# Minibinder Design against a GNAT Family N-Acetyltransferase

The target is a bacterial GNAT family N-acetyltransferase.

Target sequence: MNSAAQDPYSTASTQTASSADPKIRPAELDDLKAIIAIYDYAIAHTTATFDTEPRSEESQRTWFNQHGEAYPLLVAQTEDQIVGWAALSPWSDRCSYKTTAEVSIYIEKGHQGRGTGTRLMEALLKAGRQAGLHSAVARIVEGNPASIHLHEKAGFRKGGVMQEAGYKFGCYLDVIIMEKLLDGSRK

Starting binder sequence: GLSLEEVKEVFREVMEENGLEFTEEVRNFAEVVFRYYLLMFGRRPTLEEAREEAQLVADQIKARQ

Co-folded model of the target and the binder:
């Protein structure tokens, strides 16, 4: 077993799904429970999110409703199971940031390390370009080399480090800022 | 598979086996695991699955000490 086995997007347990590769599509309201279940699992077991408690149903629906053609939210689905999701969410409510969005991407634990994250990221960034989004930003907690690799492979570059910006599990944690211009520089 | 209360008991037992306190935070994680299995797999977790999930939580807690 090499060091890549600690990568949340890499696993030694399963290399192929029991069915066809996941289909990637826009999320529907009926997907929300699965989206939240995958997110809440990450809350319980990782530092991939700084949330420490599940959100209320009202908060979940408000978040879902922020997404659509302008701010894509995609799911990856095998047969009848959601196995991952990815979103470009508004960076700020300030008007000058309307074409800047934050990337979130989460893979169901049994489907990590199978290329699903790469496929979701590619589809998400394409949808973001089609929606007129210009800049994508990711906040990646330190100690997540798989996420960094996923973003680097997608053309993100490290933009900076927010030192000790997060606190979880009794520890202060750095947050790495990664950035990508979706349609190239427009200056 | 296990009921929610049974999953909580498994988490308590695993925390004790690891010398850890069964806190409200850990109880909440047990609930998240139970809901995860229902929503994602359409079934309750087995004893083995609940123990594996609880051990992952114990390992995370020990890592931050």
């Amino acid at each position: 077993m090499n060091s890549a086995a600690q990568d949340p997007y890499s696993t030694a347990s399963t290399q192929t799904a029991s069915s066809a590769d996941p289909k990637i599509r826009p999320a529907e309201l009926d997907d929300l429970k699965a989206i939240i279940a995958i997110y809440d699992y990450a809350i319980a077991h990782t530092t991939a999110t700084f949330d420490t408690e599940p959100r209320s149903e009202e908060s979940q629906r408000t978040w879902f409703n922020q997404h659509g053609e302008a701010y894509p939210l995609l799911v990856a689905q095998t047969e009848d199971q959601i196995v991952g999701w990815a979103a470009l969410s508004p960076w700020s409510d300030r008007c000058s940031y309307k074409t800047t969005a934050e990337v979130s991407i989460y893979i169901e634990k049994g489907h990590q390390g199978r290329g699903t994250g790469t496929r979701l990221m590619e589809a998400l960034l394409k949808a973001g370009r089609q929606a007129g989004l210009h800049s994508a930003v990711a906040r990646i907690v330190e100690g997540n080399p798989a996420s960094i690799h996923l973003h680097e492979k997608a053309g993100f570059r490290k933009g900076g480090v927010m030192q000790e910006a997060g606190y979880k599990f009794g520890c202060y944690l750095d947050v790495i800022i990664m950035e990508k211009l979706l349609d190239g520089s427009r200056k | 598979g296990l009921s929610l209360e049974e999953v909580k008991e498994v988490f308590r037992e695993v925390m004790e086996e690891n010398g850890l306190e069964f806190t409200e935070e850990v109880r909440n994680f047990a609930e998240v695991v139970f809901r995860y299995y229902l929503l994602m797999f359409g079934r309750r977790p087995t004893l083995e699955e609940a123990r594996e999930e609880a051990q992952l939580v114990a390992d995370q807690i020990k890592a931050r000490q």

A structure prediction model generated every structure and binding outcome below; nothing here was measured.

## Step 1: Asn28Gly with Tyr37Asn

Problem: The reference is the starting design. Two swaps fall in the binder's helix 2: polar Asn28 becomes glycine, which has no side chain, and aromatic Tyr37 becomes the smaller, polar Asn. What happens to predicted binding?

Solution: Computed binding goes up by a large margin, and the pair becomes the new reference. The starting design has no reliable placement on the target, so there are no old contacts to compare. Now Gly28 lies lightly against the target's Thr52, Glu53 and Pro54, while Asn37 makes no lasting contact. Losing bulk at 28 may help the helix settle, but the swaps came together and neither can claim the credit.

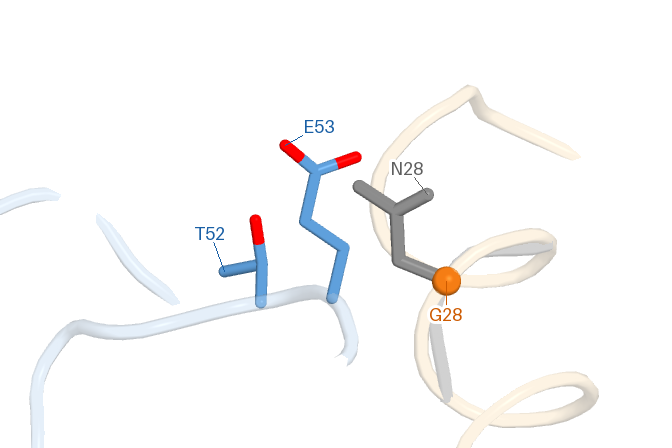
Close-up of Asn28Gly near the target's Thr52 and Glu53, with the old binder laid onto the new pose: old side chain gray, new one orange, target residues blue. In every panel, a dashed line is a polar contact in that particular model; the text counts only contacts that most of the models share.

## Step 2: Leu39Ile with Ile61Val

Problem: Both swaps exchange one greasy side chain for another. Leu39, in helix 2, becomes its branched isomer, and Ile61, in helix 3, becomes the slightly smaller valine. Does the interface tolerate such mild changes?

Solution: The pair is predicted to be strongly deleterious, so the reference stays. There, Leu39 rests on the target's Lys33, Ile36 and Ala37, and Ile61 touches its Phe169. The variant has no trustworthy pose. Side-chain shape may matter here as well as greasiness, though the pair hides which swap does the harm.

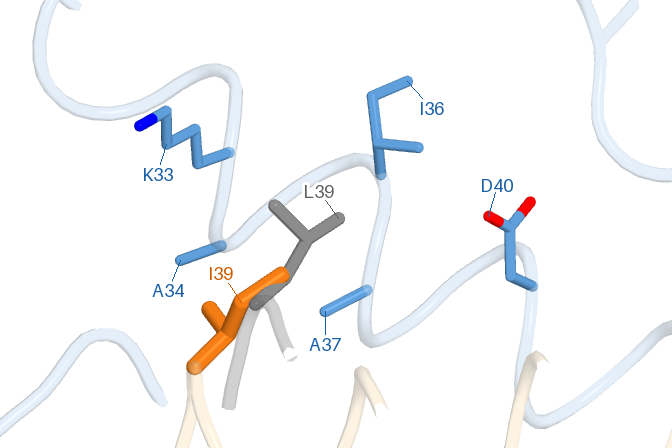
Close-up of Leu39Ile, with the target's Lys33, Ala34, Ile36, Ala37 and Asp40.

## Step 3: Phe29Leu with Met40Lys

Problem: In helix 2, aromatic Phe29 becomes the smaller leucine, and greasy Met40 becomes positively charged lysine. Can the helix accept both?

Solution: It is computed to be highly unfavorable, and neither swap is kept. Phe29 had been nestled among the target's Ile43, Ala44, Thr52, Lys168 and Phe169, with Met40 against Ala37. Neither set of contacts survives in a dependable model. Lost aromatic bulk and a charge beside alanine are both plausible causes, not separable here.

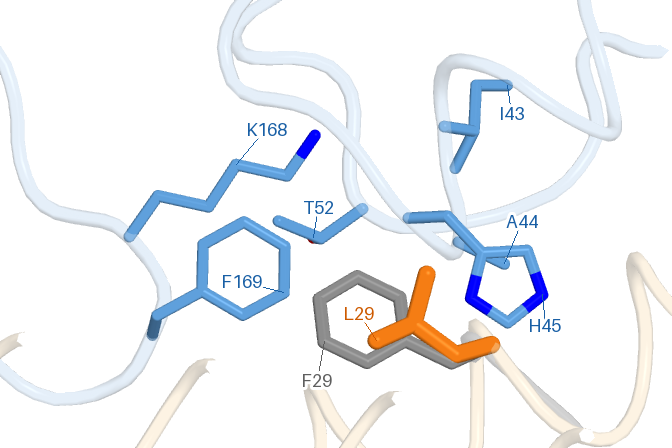
Close-up of Phe29Leu, laid onto the earlier design's pose, with the target's Ile43, Ala44, His45, Thr52, Lys168 and Phe169.

## Step 4: Val32Ala with Arg44Lys

Problem: Val32, in helix 2, is trimmed to alanine. Arg44, in a loop, becomes lysine, which keeps the positive charge. What do the two do together?

Solution: Computed binding goes down sharply, leaving the reference as it was. Val32 had touched the target's Asp40, Ile43, Ala44, Glu53 and Pro54, whereas Arg44 had no lasting target contact. The variant cannot be placed with confidence. The contacts make the smaller side chain at 32 the likelier culprit, but this step alone cannot settle it.

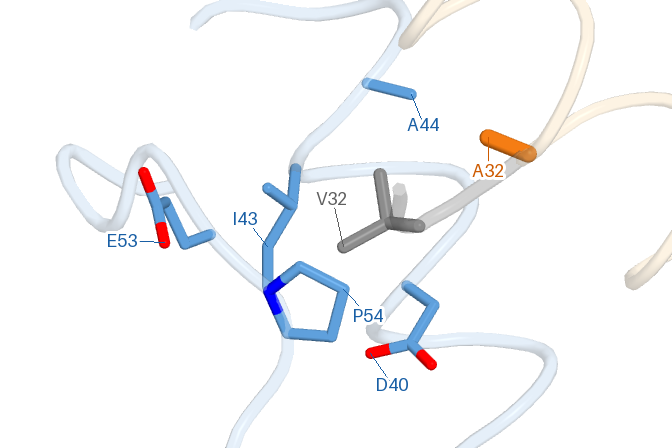
Close-up of Val32Ala, with the target's Asp40, Ile43, Ala44, Glu53 and Pro54.

## Step 5: Val32Ala

Problem: The same helix 2 valine becomes alanine, this time with Arg44 left alone. Does the outcome change?

Solution: This swap is predicted to be strongly deleterious by itself, and Val32 remains. Its contacts with the target's Asp40, Ile43, Ala44, Glu53 and Pro54 give way to a model with no reliable pose. In this reference, the lost greasy volume probably costs more than the helix can spare.

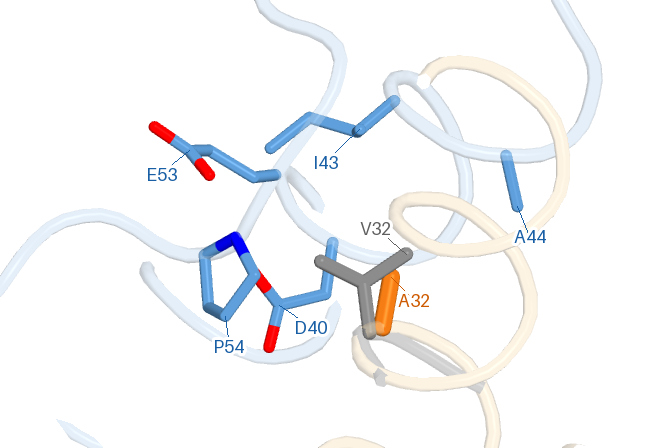
Close-up of Val32Ala alone, laid onto the earlier design's pose, with the target's Asp40, Ile43, Ala44, Glu53 and Pro54.

## Step 6: Gln60Tyr

Problem: Gln60 sits in helix 3. Tyrosine is larger and aromatic, yet still carries a polar group. Is it a fair replacement?

Solution: Tyrosine is computed to be very unfavorable here, so Gln60 stays. In the reference, the glutamine side chain hydrogen-bonds to the backbone of the target's His45 and also touches Phe169. With Tyr60, no believable pose remains. The larger side chain may simply not fit where glutamine does.

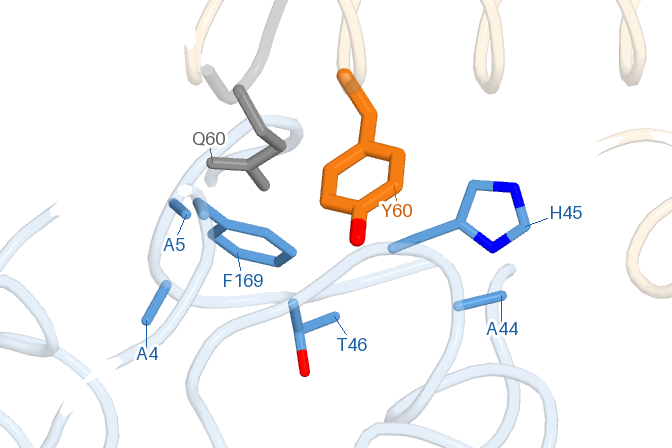
Close-up of Gln60Tyr, with the target's Ala4, Ala5, Ala44, His45, Thr46 and Phe169.

## Step 7: Glu31Met with Gln60Arg

Problem: In helix 2, negatively charged Glu31 becomes greasy methionine. In helix 3, neutral Gln60 becomes long, positively charged arginine. How does the pair fare?

Solution: The two swaps are predicted to be strongly deleterious together, and the reference is unchanged. Glu31 had touched the target's Pro54 while sitting close to Glu53, a residue of the same charge. Gln60 had its hydrogen bond to the His45 backbone and its contact with Phe169. The variant has no secure placement, and the pair does not show which swap is to blame.

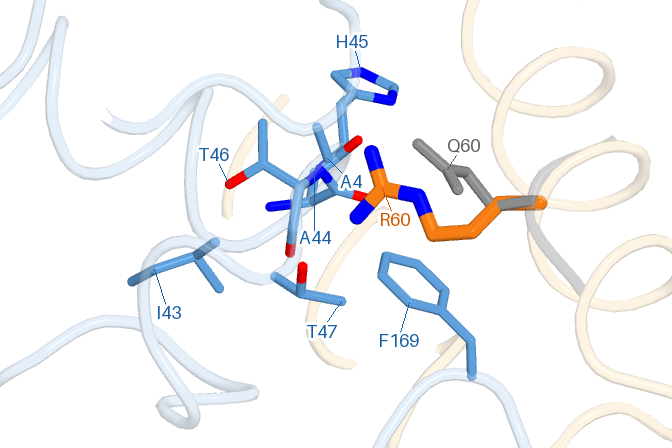
Close-up of Gln60Arg, laid onto the earlier design's pose, with the target's Ala4, Ile43, Ala44, His45, Thr46, Thr47 and Phe169.

## Step 8: Gln60Arg

Problem: Here the arginine at 60 is tried with Glu31 untouched. Is it acceptable on its own?

Solution: It is not: computed binding goes down by a large margin, and Gln60 is retained. The model again loses the glutamine's contacts with the target's His45 backbone and Phe169, with no confident arrangement in their place. Arginine, like tyrosine, is bigger than glutamine, so limited room is a reasonable inference.

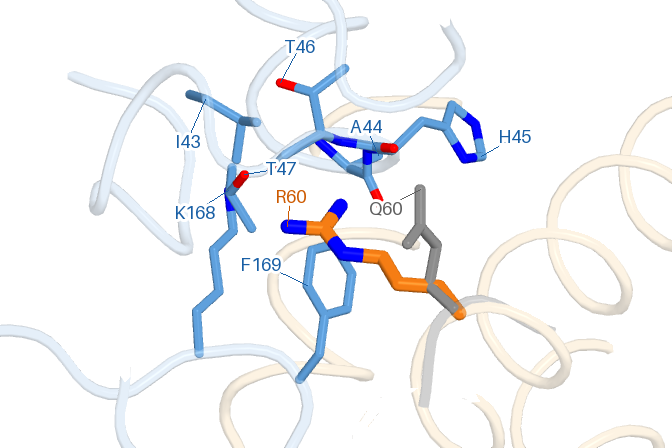
Close-up of Gln60Arg alone, laid onto the earlier design's pose, with the target's Ile43, Ala44, His45, Thr46, Thr47, Lys168 and Phe169.

## Step 9: Gly28Pro with Phe29Tyr

Problem: Two neighbors in helix 2 change. Flexible Gly28 becomes rigid proline, and Phe29 gains a hydroxyl by becoming tyrosine. Does the helix still dock?

Solution: The pair is computed to be highly unfavorable and is dropped. Gly28 had made only light contact with the target's Thr52, Glu53 and Pro54; Phe29 had a broad contact with Ile43, Ala44, Thr52, Lys168 and Phe169. No dependable pose is left. Proline commonly disturbs helices, which may contribute, but tyrosine's share is unknown.

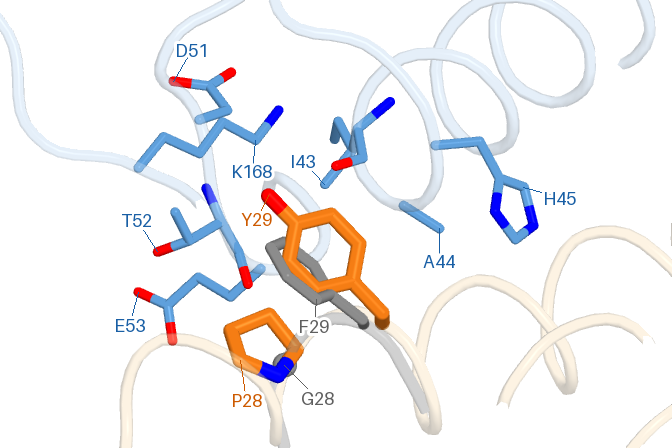
Close-up of Gly28Pro and Phe29Tyr, laid onto the earlier design's pose, with the target's Ile43, Ala44, His45, Asp51, Thr52, Glu53 and Lys168.

## Step 10: Leu39Tyr with Gln60Tyr

Problem: Tyrosine enters at two places, replacing greasy Leu39 in helix 2 and polar Gln60 in helix 3. Can the interface take both?

Solution: Predicted binding falls steeply, and the reference holds. Leu39's contacts with the target's Lys33, Ile36 and Ala37 vanish from any reliable model, as do those of Gln60 with His45 and Phe169. Since Gln60Tyr is strongly unfavorable alone, this result says little about tyrosine at 39.

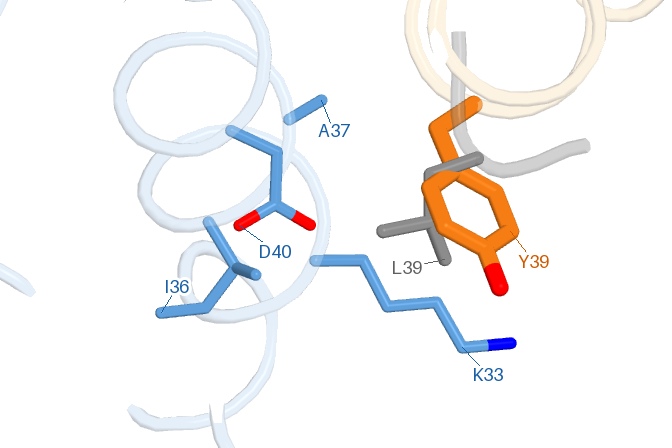
Close-up of Leu39Tyr, with the target's Lys33, Ile36, Ala37 and Asp40.

## Step 11: Phe29Tyr with Leu39Lys

Problem: Both swaps add polarity to helix 2: a hydroxyl at 29, and a positive charge in place of leucine at 39. What is the effect?

Solution: The combination is predicted to be strongly deleterious, so neither swap is carried forward. Yet the modelled contacts persist. Tyr29 still meets the target's Ile43, Ala44, Thr52, Lys168 and Phe169, while Lys39 still meets Lys33, Ile36 and Ala37 and gains a salt bridge with Asp40. The contacts do not explain the drop.

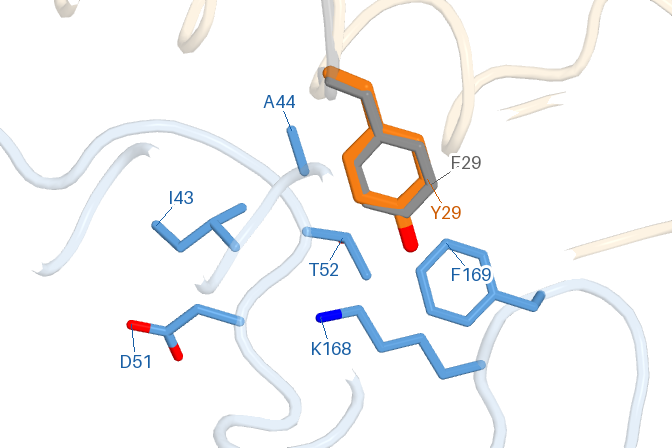
Close-up of Phe29Tyr, with the target's Ile43, Ala44, Asp51, Thr52, Lys168 and Phe169.

## Step 12: Glu25Leu with Tyr36Phe

Problem: Two helix 2 residues lose polar groups. Charged Glu25 becomes leucine, and Tyr36 sheds its hydroxyl to become phenylalanine. Is the polarity dispensable?

Solution: Removing it is computed to be very unfavorable, and both original residues stay. Glu25's side chain had hydrogen-bonded to the backbone of the target's Phe169 and Gly170, besides touching Thr52 and Lys168. Tyr36 had hydrogen-bonded to Glu108 and rested on Ala37 and Tyr41. The replacements cannot make those side-chain hydrogen bonds, a likely cause, though the swaps are not separated.

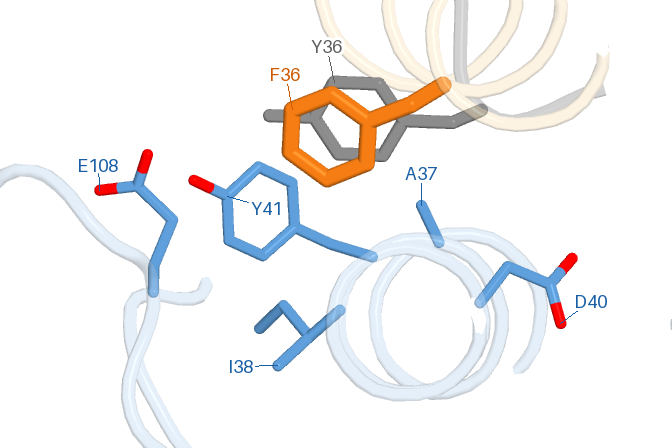
Close-up of Tyr36Phe, with the target's Ala37, Ile38, Asp40, Tyr41 and Glu108.

## Step 13: Met40Lys

Problem: Lysine returns at position 40 of helix 2, now without a change at 29. Does a positive charge suit this spot?

Solution: Computed binding goes down greatly, and Met40 is kept. The methionine's contact with the target's Ala37 is replaced by a salt bridge between Lys40 and Glu108. Apparently the new charge pairing does not repay the lost greasy contact.

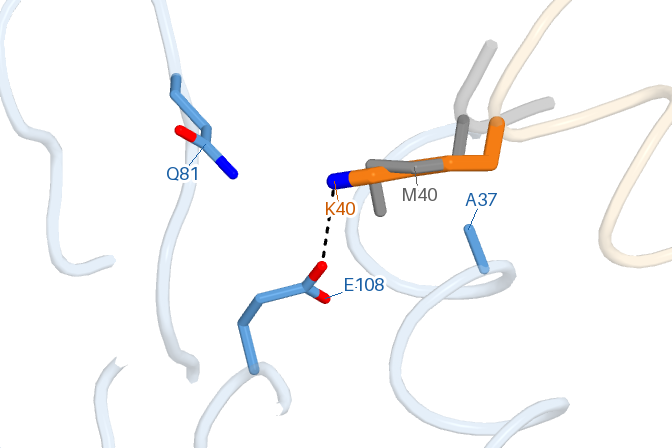
Close-up of Met40Lys, with the target's Ala37, Gln81 and Glu108.

## Step 14: Phe29Tyr with Glu31Arg

Problem: In helix 2, Phe29 becomes tyrosine again, while Glu31 has its charge reversed by arginine. Does the combination help?

Solution: It is predicted to be strongly deleterious, and the reference survives. Phe29's contacts with the target's Ile43, Ala44, Thr52, Lys168 and Phe169 are no longer modelled securely, nor is the contact at 31 with Pro54. Arginine should relieve the like-charge closeness to the target's Glu53, but any such gain does not rescue the pair.

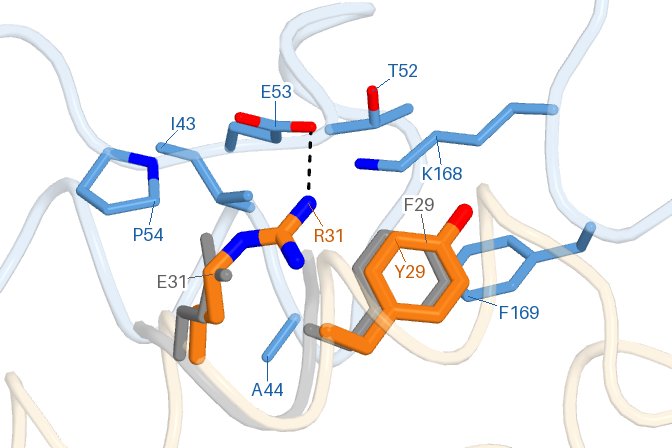
Close-up of Phe29Tyr and Glu31Arg, with the target's Ile43, Ala44, Thr52, Glu53, Pro54, Lys168 and Phe169.

## Step 15: Ile61Ser

Problem: Greasy Ile61 in helix 3 becomes small, polar serine. How much does this position matter?

Solution: The swap is computed to be unfavorable, a plain loss rather than a large one, and Ile61 stays. Isoleucine's contact with the target's Phe169 shrinks to a slight touch with serine. Less greasy surface against an aromatic ring is the probable reason.

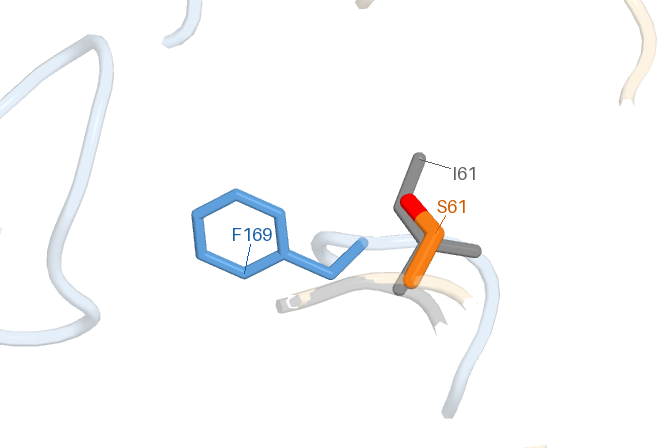
Close-up of Ile61Ser, with the target's Phe169.

## Step 16: Glu31Met with Val32Ala

Problem: Two adjacent helix 2 residues change: charged Glu31 to greasy methionine, and Val32 to smaller alanine. What does the pair do?

Solution: Together they are predicted to be highly beneficial, and both enter the new reference. Met31 keeps the contact with the target's Pro54 without placing a negative charge near Glu53. Ala32 retains Asp40, Ile43 and Pro54 but loses Ala44 and Glu53. Nearby, the binder's Arg35 gains contact with Asp40, and Tyr36 with Glu108. Because Val32Ala fails alone, Met31 seems essential to the gain, perhaps by removing the like-charge clash.

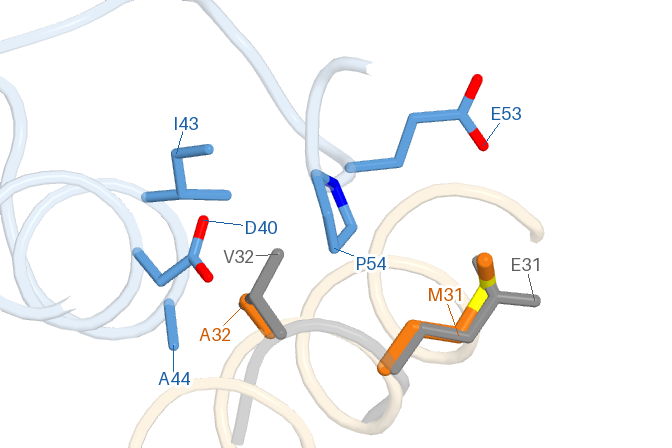
Close-up of Glu31Met and Val32Ala, with the target's Asp40, Ile43, Ala44, Glu53 and Pro54.

## Step 17: Asn37Tyr

Problem: Position 37 in helix 2 returns to its starting residue, tyrosine, against the updated reference. Does it matter?

Solution: Computed binding goes up plainly, and Tyr37 joins the reference. Neither Asn37 nor Tyr37 has a lasting target contact. Elsewhere, the binder's Glu53, in helix 3, gains a hydrogen bond and close contact with the target's Tyr41 while giving up its packing against His45. How the swap causes this, if it does, the contacts do not show.

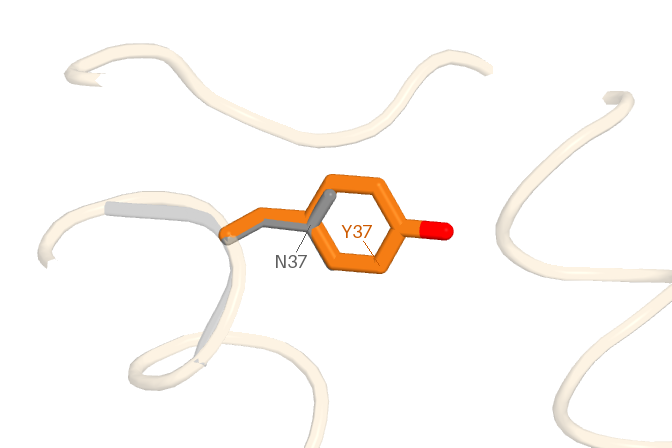
Close-up of Asn37Tyr, where no target residue is close enough to be drawn.

## The Final Design

The last reference is the overall best, with a large predicted gain over the start. It carries Asn28Gly, Glu31Met and Val32Ala, with Tyr37 restored.

Final binder sequence: GLSLEEVKEVFREVMEENGLEFTEEVRGFAMAVFRYYLLMFGRRPTLEEAREEAQLVADQIKARQ

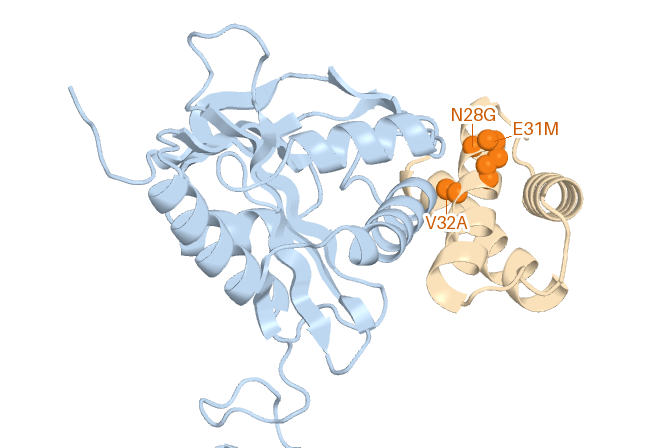
The whole final complex, target pale blue and binder pale orange, with side chains that differ from the start as orange spheres.

## What This Target Wants from a Binder

The predictions favor a helix 2 with a greasy face. Phe29 fills the pocket around the target's Ile43, Ala44 and Phe169, Leu39 covers Ile36 and Ala37, and Met40 should stay uncharged. Replacements at 29 and 39 always came in pairs, so their individual costs remain uncertain. At 31, methionine beside Pro54 is favored together with Ala32; alanine at 32 without it is not.

Polar side chains belong at particular points. Gln60 suits the His45 backbone, and both larger replacements are strongly disfavored. Glu25 and Tyr36 supply hydrogen bonds that seem worth keeping, though they were only changed together. Arg35, paired with Asp40, and Glu53, paired with Lys109, look useful but were never varied.

In helix 3, a greasy residue at 61 is favored against Phe169. The predictions advise against adding charge at 40, bulk at 60 or polarity at 61, and suggest caution with proline at 28. A new salt bridge, as at 40, is no guarantee of better predicted binding.